Researcher: How does this nanobody sit on its target, the UPF0102 protein BWI96_20670 from Cytophagales?

Target: MKPIVGFTFKSCHLSFTFHQPTLNFVLTTTQLGQKGEALAAQILQAKGYEIIHQNYRAGRAEIDLIARKDDWILFVEVKTRTNLSYGYPESFVSPKKIERIKKAADQFVYETNWRGNIRFDVIAISMSRTKTEIEHFEDAL

Starting nanobody: EVQLVESGGGLVQAGGSLRLSCVASGIDIEDETMAWYRQPPGNERDWVATIADGLTYYADSVKGRFTVSRDNAKNTLYLQMNSLEPEDTATYYCWDLWFDIWGQGTLVTVSS

Computed backbone of the complex, before any changes:
Amino acid sequence: MKPIVGFTFKSCHLSFTFHQPTLNFVLTTTQLGQKGEALAAQILQAKGYEIIHQNYRAGRAEIDLIARKDDWILFVEVKTRTNLSYGYPESFVSPKKIERIKKAADQFVYETNWRGNIRFDVIAISMSRTKTEIEHFEDAL
Amino acid sequence: EVQLVESGGGLVQAGGSLRLSCVASGIDIEDETMAWYRQPPGNERDWVATIADGLTYYADSVKGRFTVSRDNAKNTLYLQMNSLEPEDTATYYCWDLWFDIWGQGTLVTVSS
């Protein structure tokens, strides 16, 4: 397994294809999640992280964001809701989901031969058209 | 129809300043989460700055030099760019999170 350092995060793909305005007012769960992930990536970058992977898949498991800063790689779960209330991180991610995330992270560490530190974070986002609240729970899984 | 139209790009010497504008139509941008991105020539589009819920966020490469703001009366998002460097050369795009709408971009060239 060759080490891979400095994965380049791609920004969200440029889309000039215009969704019809009425469909844009009614978001699917997938569309809402994608918006939350874009914002979460921006928040991590504002904290000095480089986004090295988005929607990383290993078998049945998926990690929403993988980010790097110095000798740390973060494996980040993004939870997006349309209401303004939050629970604690444990109420956002089931034990089975946590196990899958950790297995996928192990695969990533193996594939890249990463020898630095790792941490598992949650970014919780509550959004509507006119309100956005963001909370970053470090080392929360 | 929702549209975002960027303007204010141009050629500027290193150390100079520009202010970019993004005029929105078809939506009221008050309280929208909006961002600036840039695409350097031959490279991928990179995030620059976001305004969300009255707070602003910046990429490390532009902190202290760029300021995002908006004027609700003019329905316009701004990017004030100071202390410009050649590495800031790019096409700049504004983006609205909720509608996932991009402008067509405005080119900024910073010469040595």

Modeller: All structures and binding outcomes here are predicted from modelled complexes, not measured. Numbering is sequential along each chain. CDR3 lies against target K35, M127 and F25, while CDR1 meets target R129 and T130. CDR2 and the framework cover the target helix carrying Q42, I43 and A46.

Researcher: What about A to G at position 35, Y to R at 57 and L to I at 97?

Modeller: This design ranks lower than the start, our baseline, and has no reliable pose. Losing Y57's ring against target I43 and A46 may matter, as may reshaping L97 beside target K35.

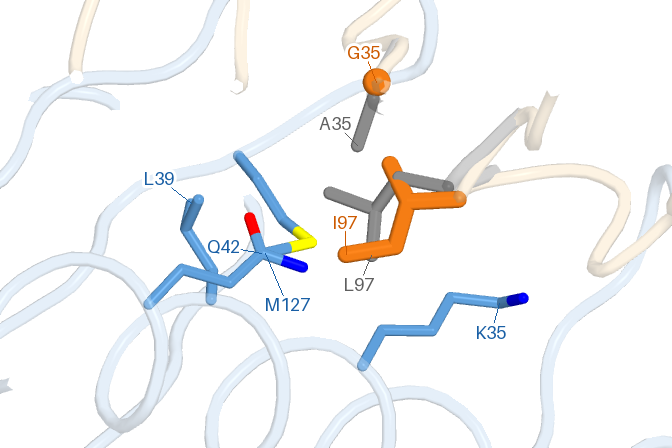
L97I and A35G overlaid on the earlier pose near target K35 and Q42, with old side chains gray, new ones orange and target residues blue. Here and below, any dashes link polar atoms that lie close in one sampled model; a bond that most other predictions lack is treated as absent in the text.

Researcher: Y to S at position 57, F to N at 99 and D to H at 100?

Modeller: It scores below the baseline, with uncertain placement. Small polar residues probably cannot match Y57 on the target helix or F99 on target F25 and R129.

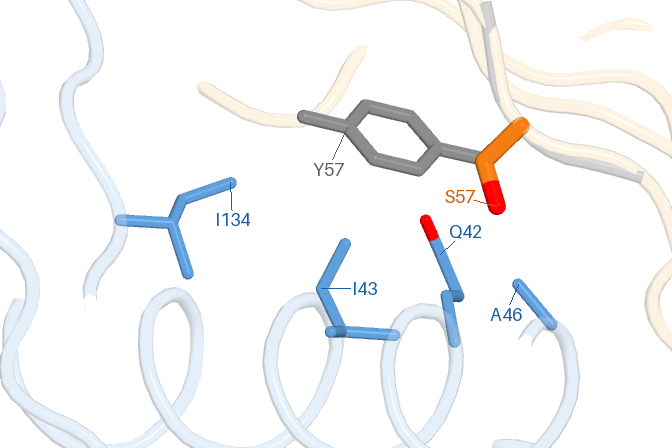
Y57S overlaid on the earlier pose near target I43 and A46.

Researcher: A to V at position 52 and F to M at 99?

Modeller: These replacements are predicted to be helpful, giving a new baseline. V52 reaches target T132, where alanine has no steady contact. M99 gives up phenylalanine's packing and only grazes target N24 and K35, so valine may supply the gain, though neither is tested alone.

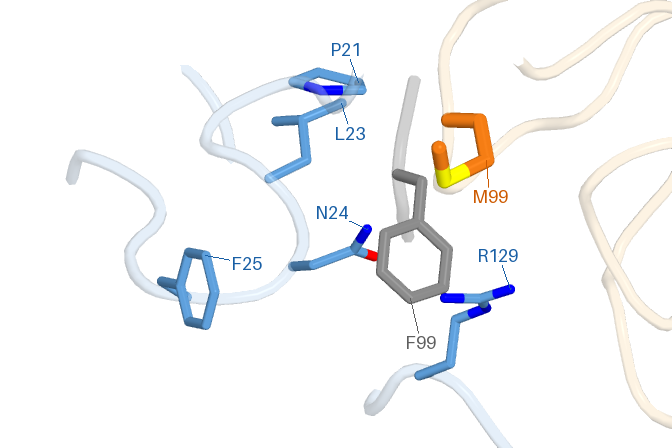
F99M near target N24, F25 and R129.

Researcher: T to S at position 33, Y to N at 57 and Y to Q at 58?

Modeller: The design ranks far lower, without a dependable pose. CDR1's T33 and CDR2's Y58 only brush the target, making Y57's lost packing the likelier cause.

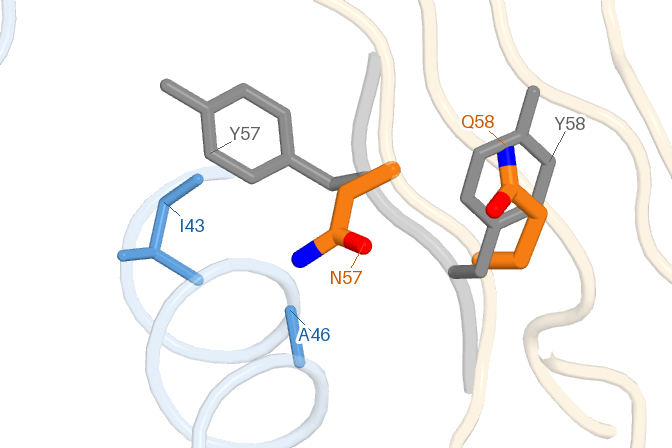
Y57N and Y58Q overlaid on the earlier pose near target I43 and A46.

Researcher: D to N at position 31, Y to R at 58 and L to W at 97?

Modeller: Together they are predicted to be very harmful, and the pose is unresolved. D31's contact with target T130 is at stake, and tryptophan may be too bulky where L97 meets target K35.

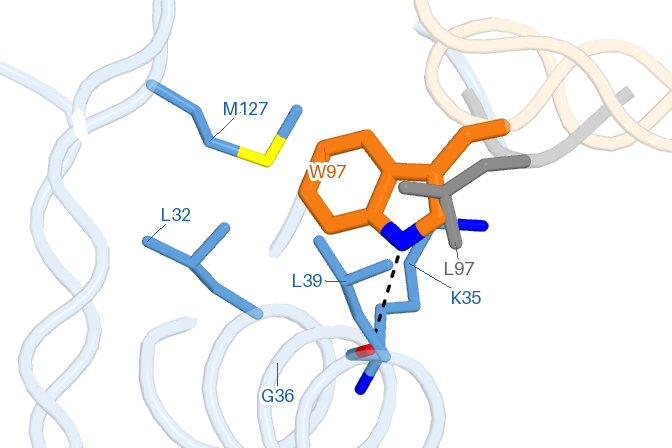
L97W near target K35 and L39.

Researcher: E to N at position 32, L to M at 97 and W to L at 98?

Modeller: This falls far below the baseline, with no trustworthy placement. It removes E32's salt bridge to target R129 and W98's broad ring against target L27 and M127. Either could contribute.

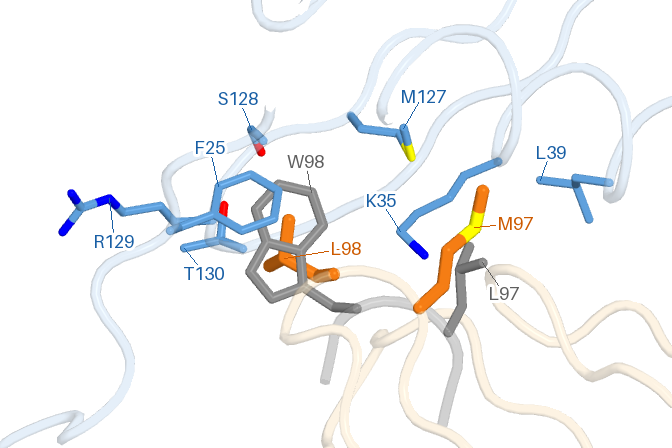
W98L and L97M near target K35 and M127.

Researcher: V to T at position 52 and D to L at 53?

Modeller: The pair ranks much lower and yields no clear pose. Threonine adds polarity where V52 packs against target T132, while leucine removes a charge beside it. Their effects cannot be separated.

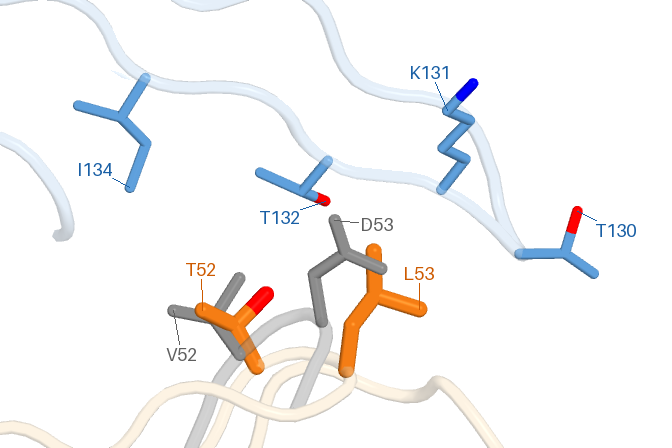
D53L and V52T overlaid on the earlier pose near target T132.

Researcher: T to Q at position 33, W to M at 95 and M to N at 99?

Modeller: It scores far below the baseline, its placement uncertain. All three original residues touch the target only lightly, so the contacts do not explain this.

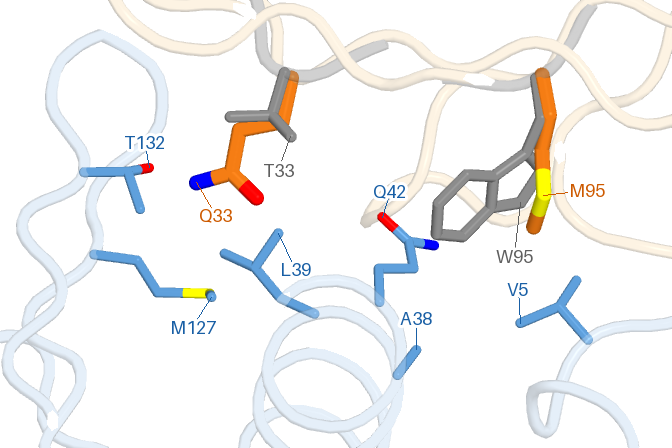
T33Q and W95M overlaid on the earlier pose near target L39 and Q42.

Researcher: E to F at position 32, L to M at 97 and D to Y at 100?

Modeller: The prediction is strongly harmful, with no settled pose. The design drops two acids, E32 by target R129 and D100 near target K35, perhaps suiting this positive surface less.

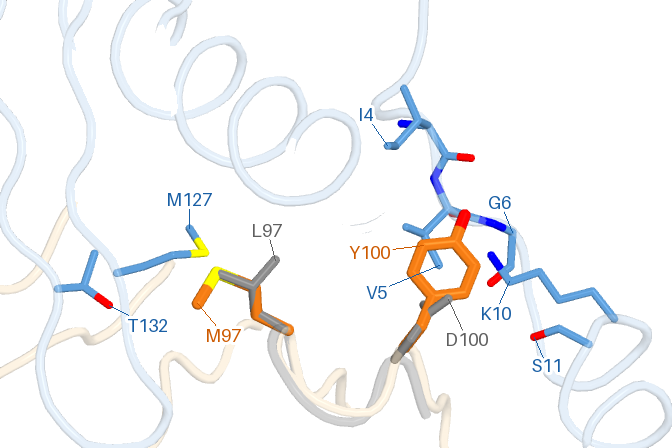
L97M and D100Y overlaid on the earlier pose near target M127 and T132.

Researcher: D to L at position 31, E to S at 32 and W to Q at 98?

Modeller: It ranks far lower and cannot be placed reliably. CDR1's contacts with target R129 and T130 may suffer, and polar glutamine is probably a poor substitute for W98 against target L27 and M127.

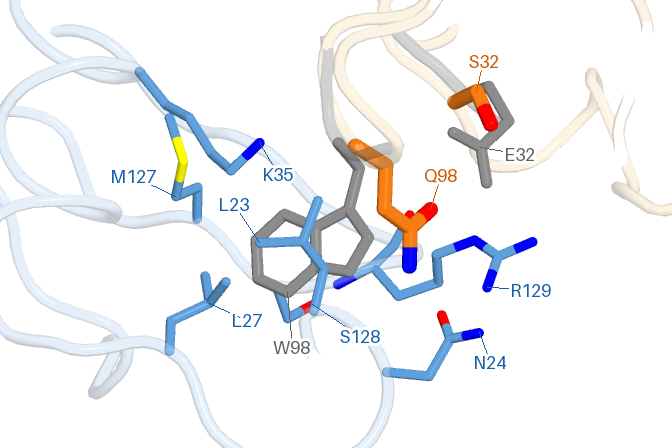
W98Q and E32S overlaid on the earlier pose near target M127 and R129.

Researcher: E to D at position 32, L to F at 97 and M to G at 99?

Modeller: This design scores well below the baseline, a large drop with no firm pose. Aspartate shortens the reach toward target R129, phenylalanine adds bulk by target K35, and glycine may loosen CDR3. None can be singled out.

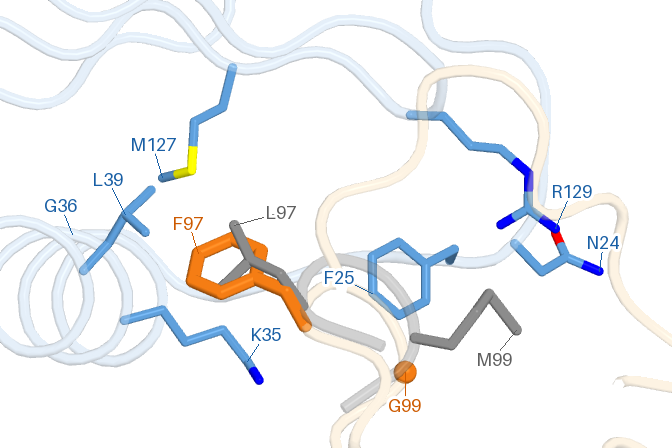
L97F and M99G near target F25, K35 and L39.

Researcher: D to Y at position 31, L to R at 55 and Y to T at 58?

Modeller: It ranks higher and becomes the baseline. Y31 keeps the contact with target T130, and T58 still skims target A46. Unlike leucine, R55 hydrogen-bonds to the backbone of target T132. Binder D53 now does too, and also meets target K131. This anchoring plausibly outweighs E32's lost packing on target R129.

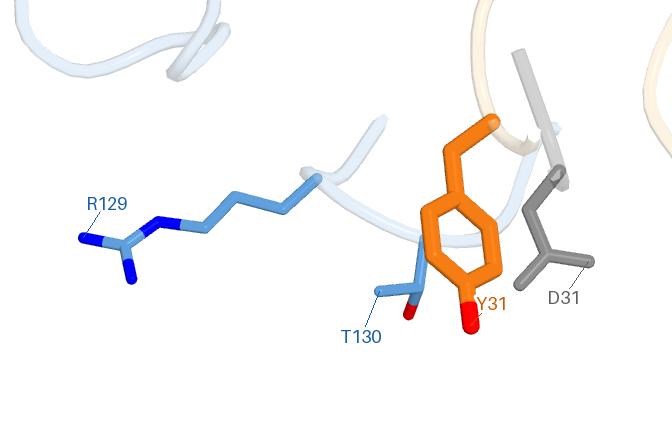
D31Y near target R129 and T130.

Researcher: T to L at position 50, W to I at 95 and D to E at 100?

Modeller: They are predicted to be very harmful, leaving the pose in doubt. W95 and D100 make only glancing contacts, but T50 hydrogen-bonds to target Q42, which leucine's side chain cannot do.

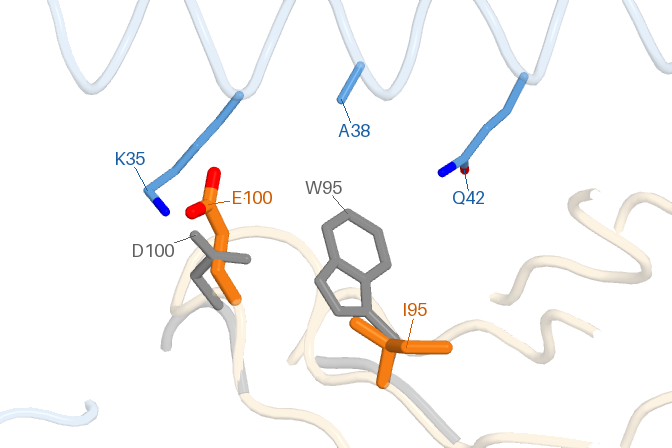
D100E and W95I overlaid on the earlier pose near target K35 and Q42.

Researcher: Y to S at position 57 and L to E at 97?

Modeller: The design ranks far lower, with no convincing pose. Both replacements remove hydrophobic packing, at target I43 and K35 respectively. Glutamate might pair with lysine's charged tip, but would suit its greasy stem poorly.

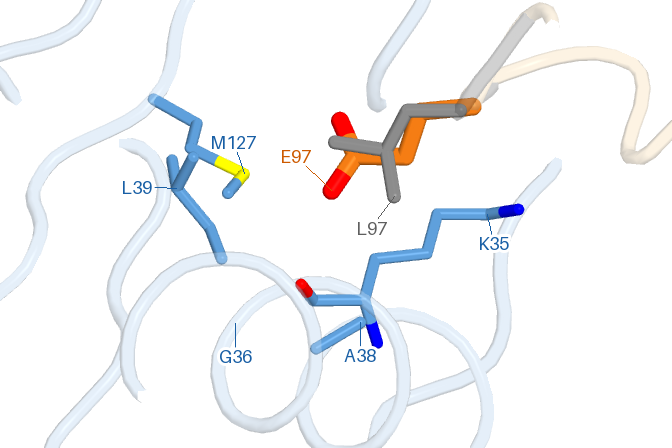
L97E overlaid on the earlier pose near target K35 and L39.

Researcher: V to H at position 52, A to L at 59 and W to L at 98?

Modeller: It scores below the baseline. The pose shifts, H52 only brushes target T132, and D53 and R55 lose their bonds there. L98 keeps its backbone bond to target K35 but trades target L27 and M127 for F25. New contacts, including binder D60's with target Q45, apparently do not compensate.

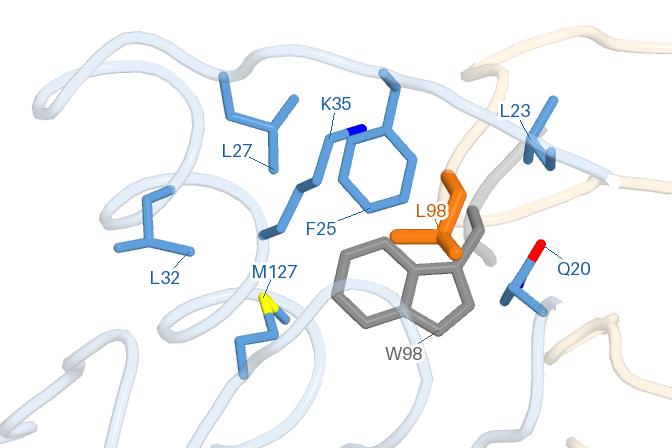
W98L near target F25, L27 and M127.

Researcher: I to Y at position 27 and T to I at 58?

Modeller: These are predicted to be harmless but no improvement, so the baseline stays. Y27 just reaches target R129, and I58, like threonine, skims target A46. The pose shifts and D53 leaves target K131, seemingly at little cost.

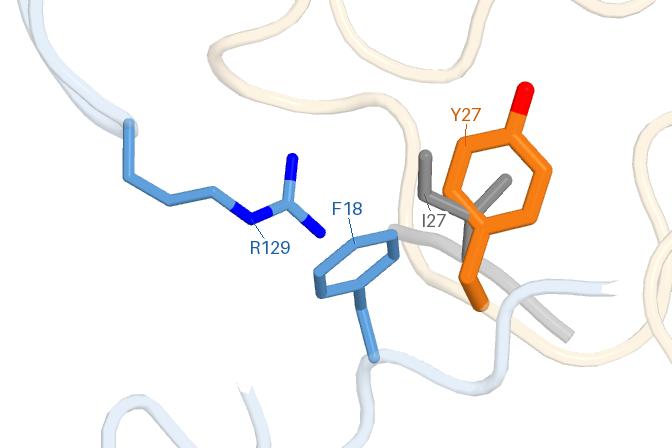
I27Y near target F18 and R129, with the old binder overlaid on the new pose.

Researcher: D to Q at position 53, Y to W at 57 and T to F at 58?

Modeller: This ranks much lower. W57 keeps target I43 and A46 and adds I134, but the pose moves, and both Q53 and R55 lack the bonds to target T132. Extra packing seems not to repay that loss.

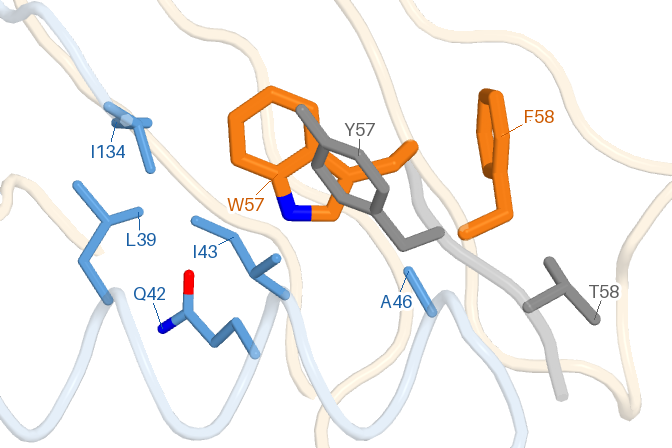
Y57W and T58F near target I43, A46 and I134.

Researcher: E to Q at position 32, W to H at 95 and L to F at 97?

Modeller: It scores above the baseline and is kept. Neither Q32 nor H95 has a steady contact. F97 retains leucine's contacts with target K35 and extends onto A38 and L39. As the pose shifts, binder W47 hydrogen-bonds to target Q42 and V52 reaches target I134, though W98 loses target L27 and its bond to K35. The ring plausibly helps, but it also appears in a much poorer design, so context matters.

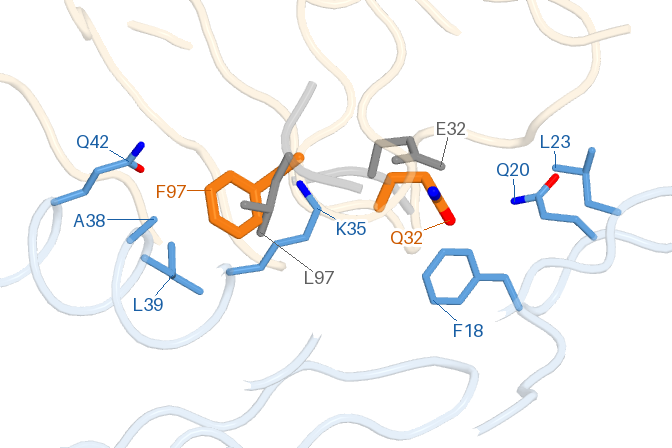
L97F and E32Q near target K35, A38 and L39.

Researcher: Which design is best overall?

Modeller: That one, which ranks far higher than the start and has a confidently predicted interface. It carries Y31, Q32, V52, R55, T58, H95, F97 and M99.

Final nanobody: EVQLVESGGGLVQAGGSLRLSCVASGIDIEYQTMAWYRQPPGNERDWVATIVDGRTYTADSVKGRFTVSRDNAKNTLYLQMNSLEPEDTATYYCHDFWMDIWGQGTLVTVSS

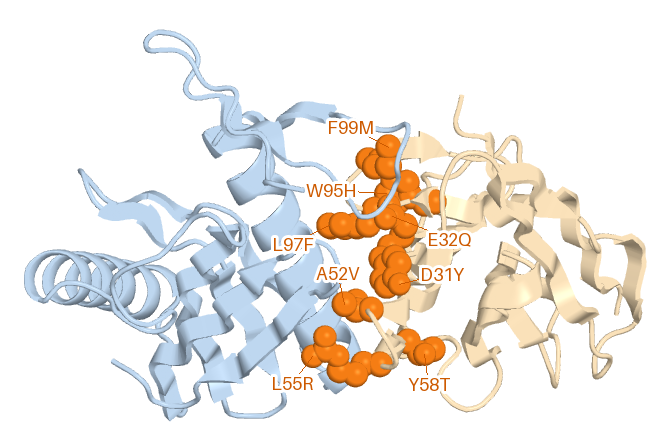
The final complex, with the target pale blue, the binder pale orange and side chains differing from the start as orange spheres.

Researcher: What does this target want from a binder?

Modeller: The predictions favor hydrophobic packing held by hydrogen bonds. Binder F97 covers target K35, A38 and L39, W98 meets target M127, and Y57 covers target I43, A46 and I134. Compact V52 fits against target T132 and I134, and flexible M99 against target L23 and F25.

Among polar contacts, binder Y37, W47 and T50 bond to target Q42, D53 and R55 bond to the backbone of target T132, and D100 forms a salt bridge with target K35. Binder position 58 tolerates some variety, and the acid at 32 is ultimately dispensable.

The predictions argue against small or charged residues at 57, shrinking W98, and losing the bonds to target Q42 or T132. Since every design combines replacements, these preferences remain inferences.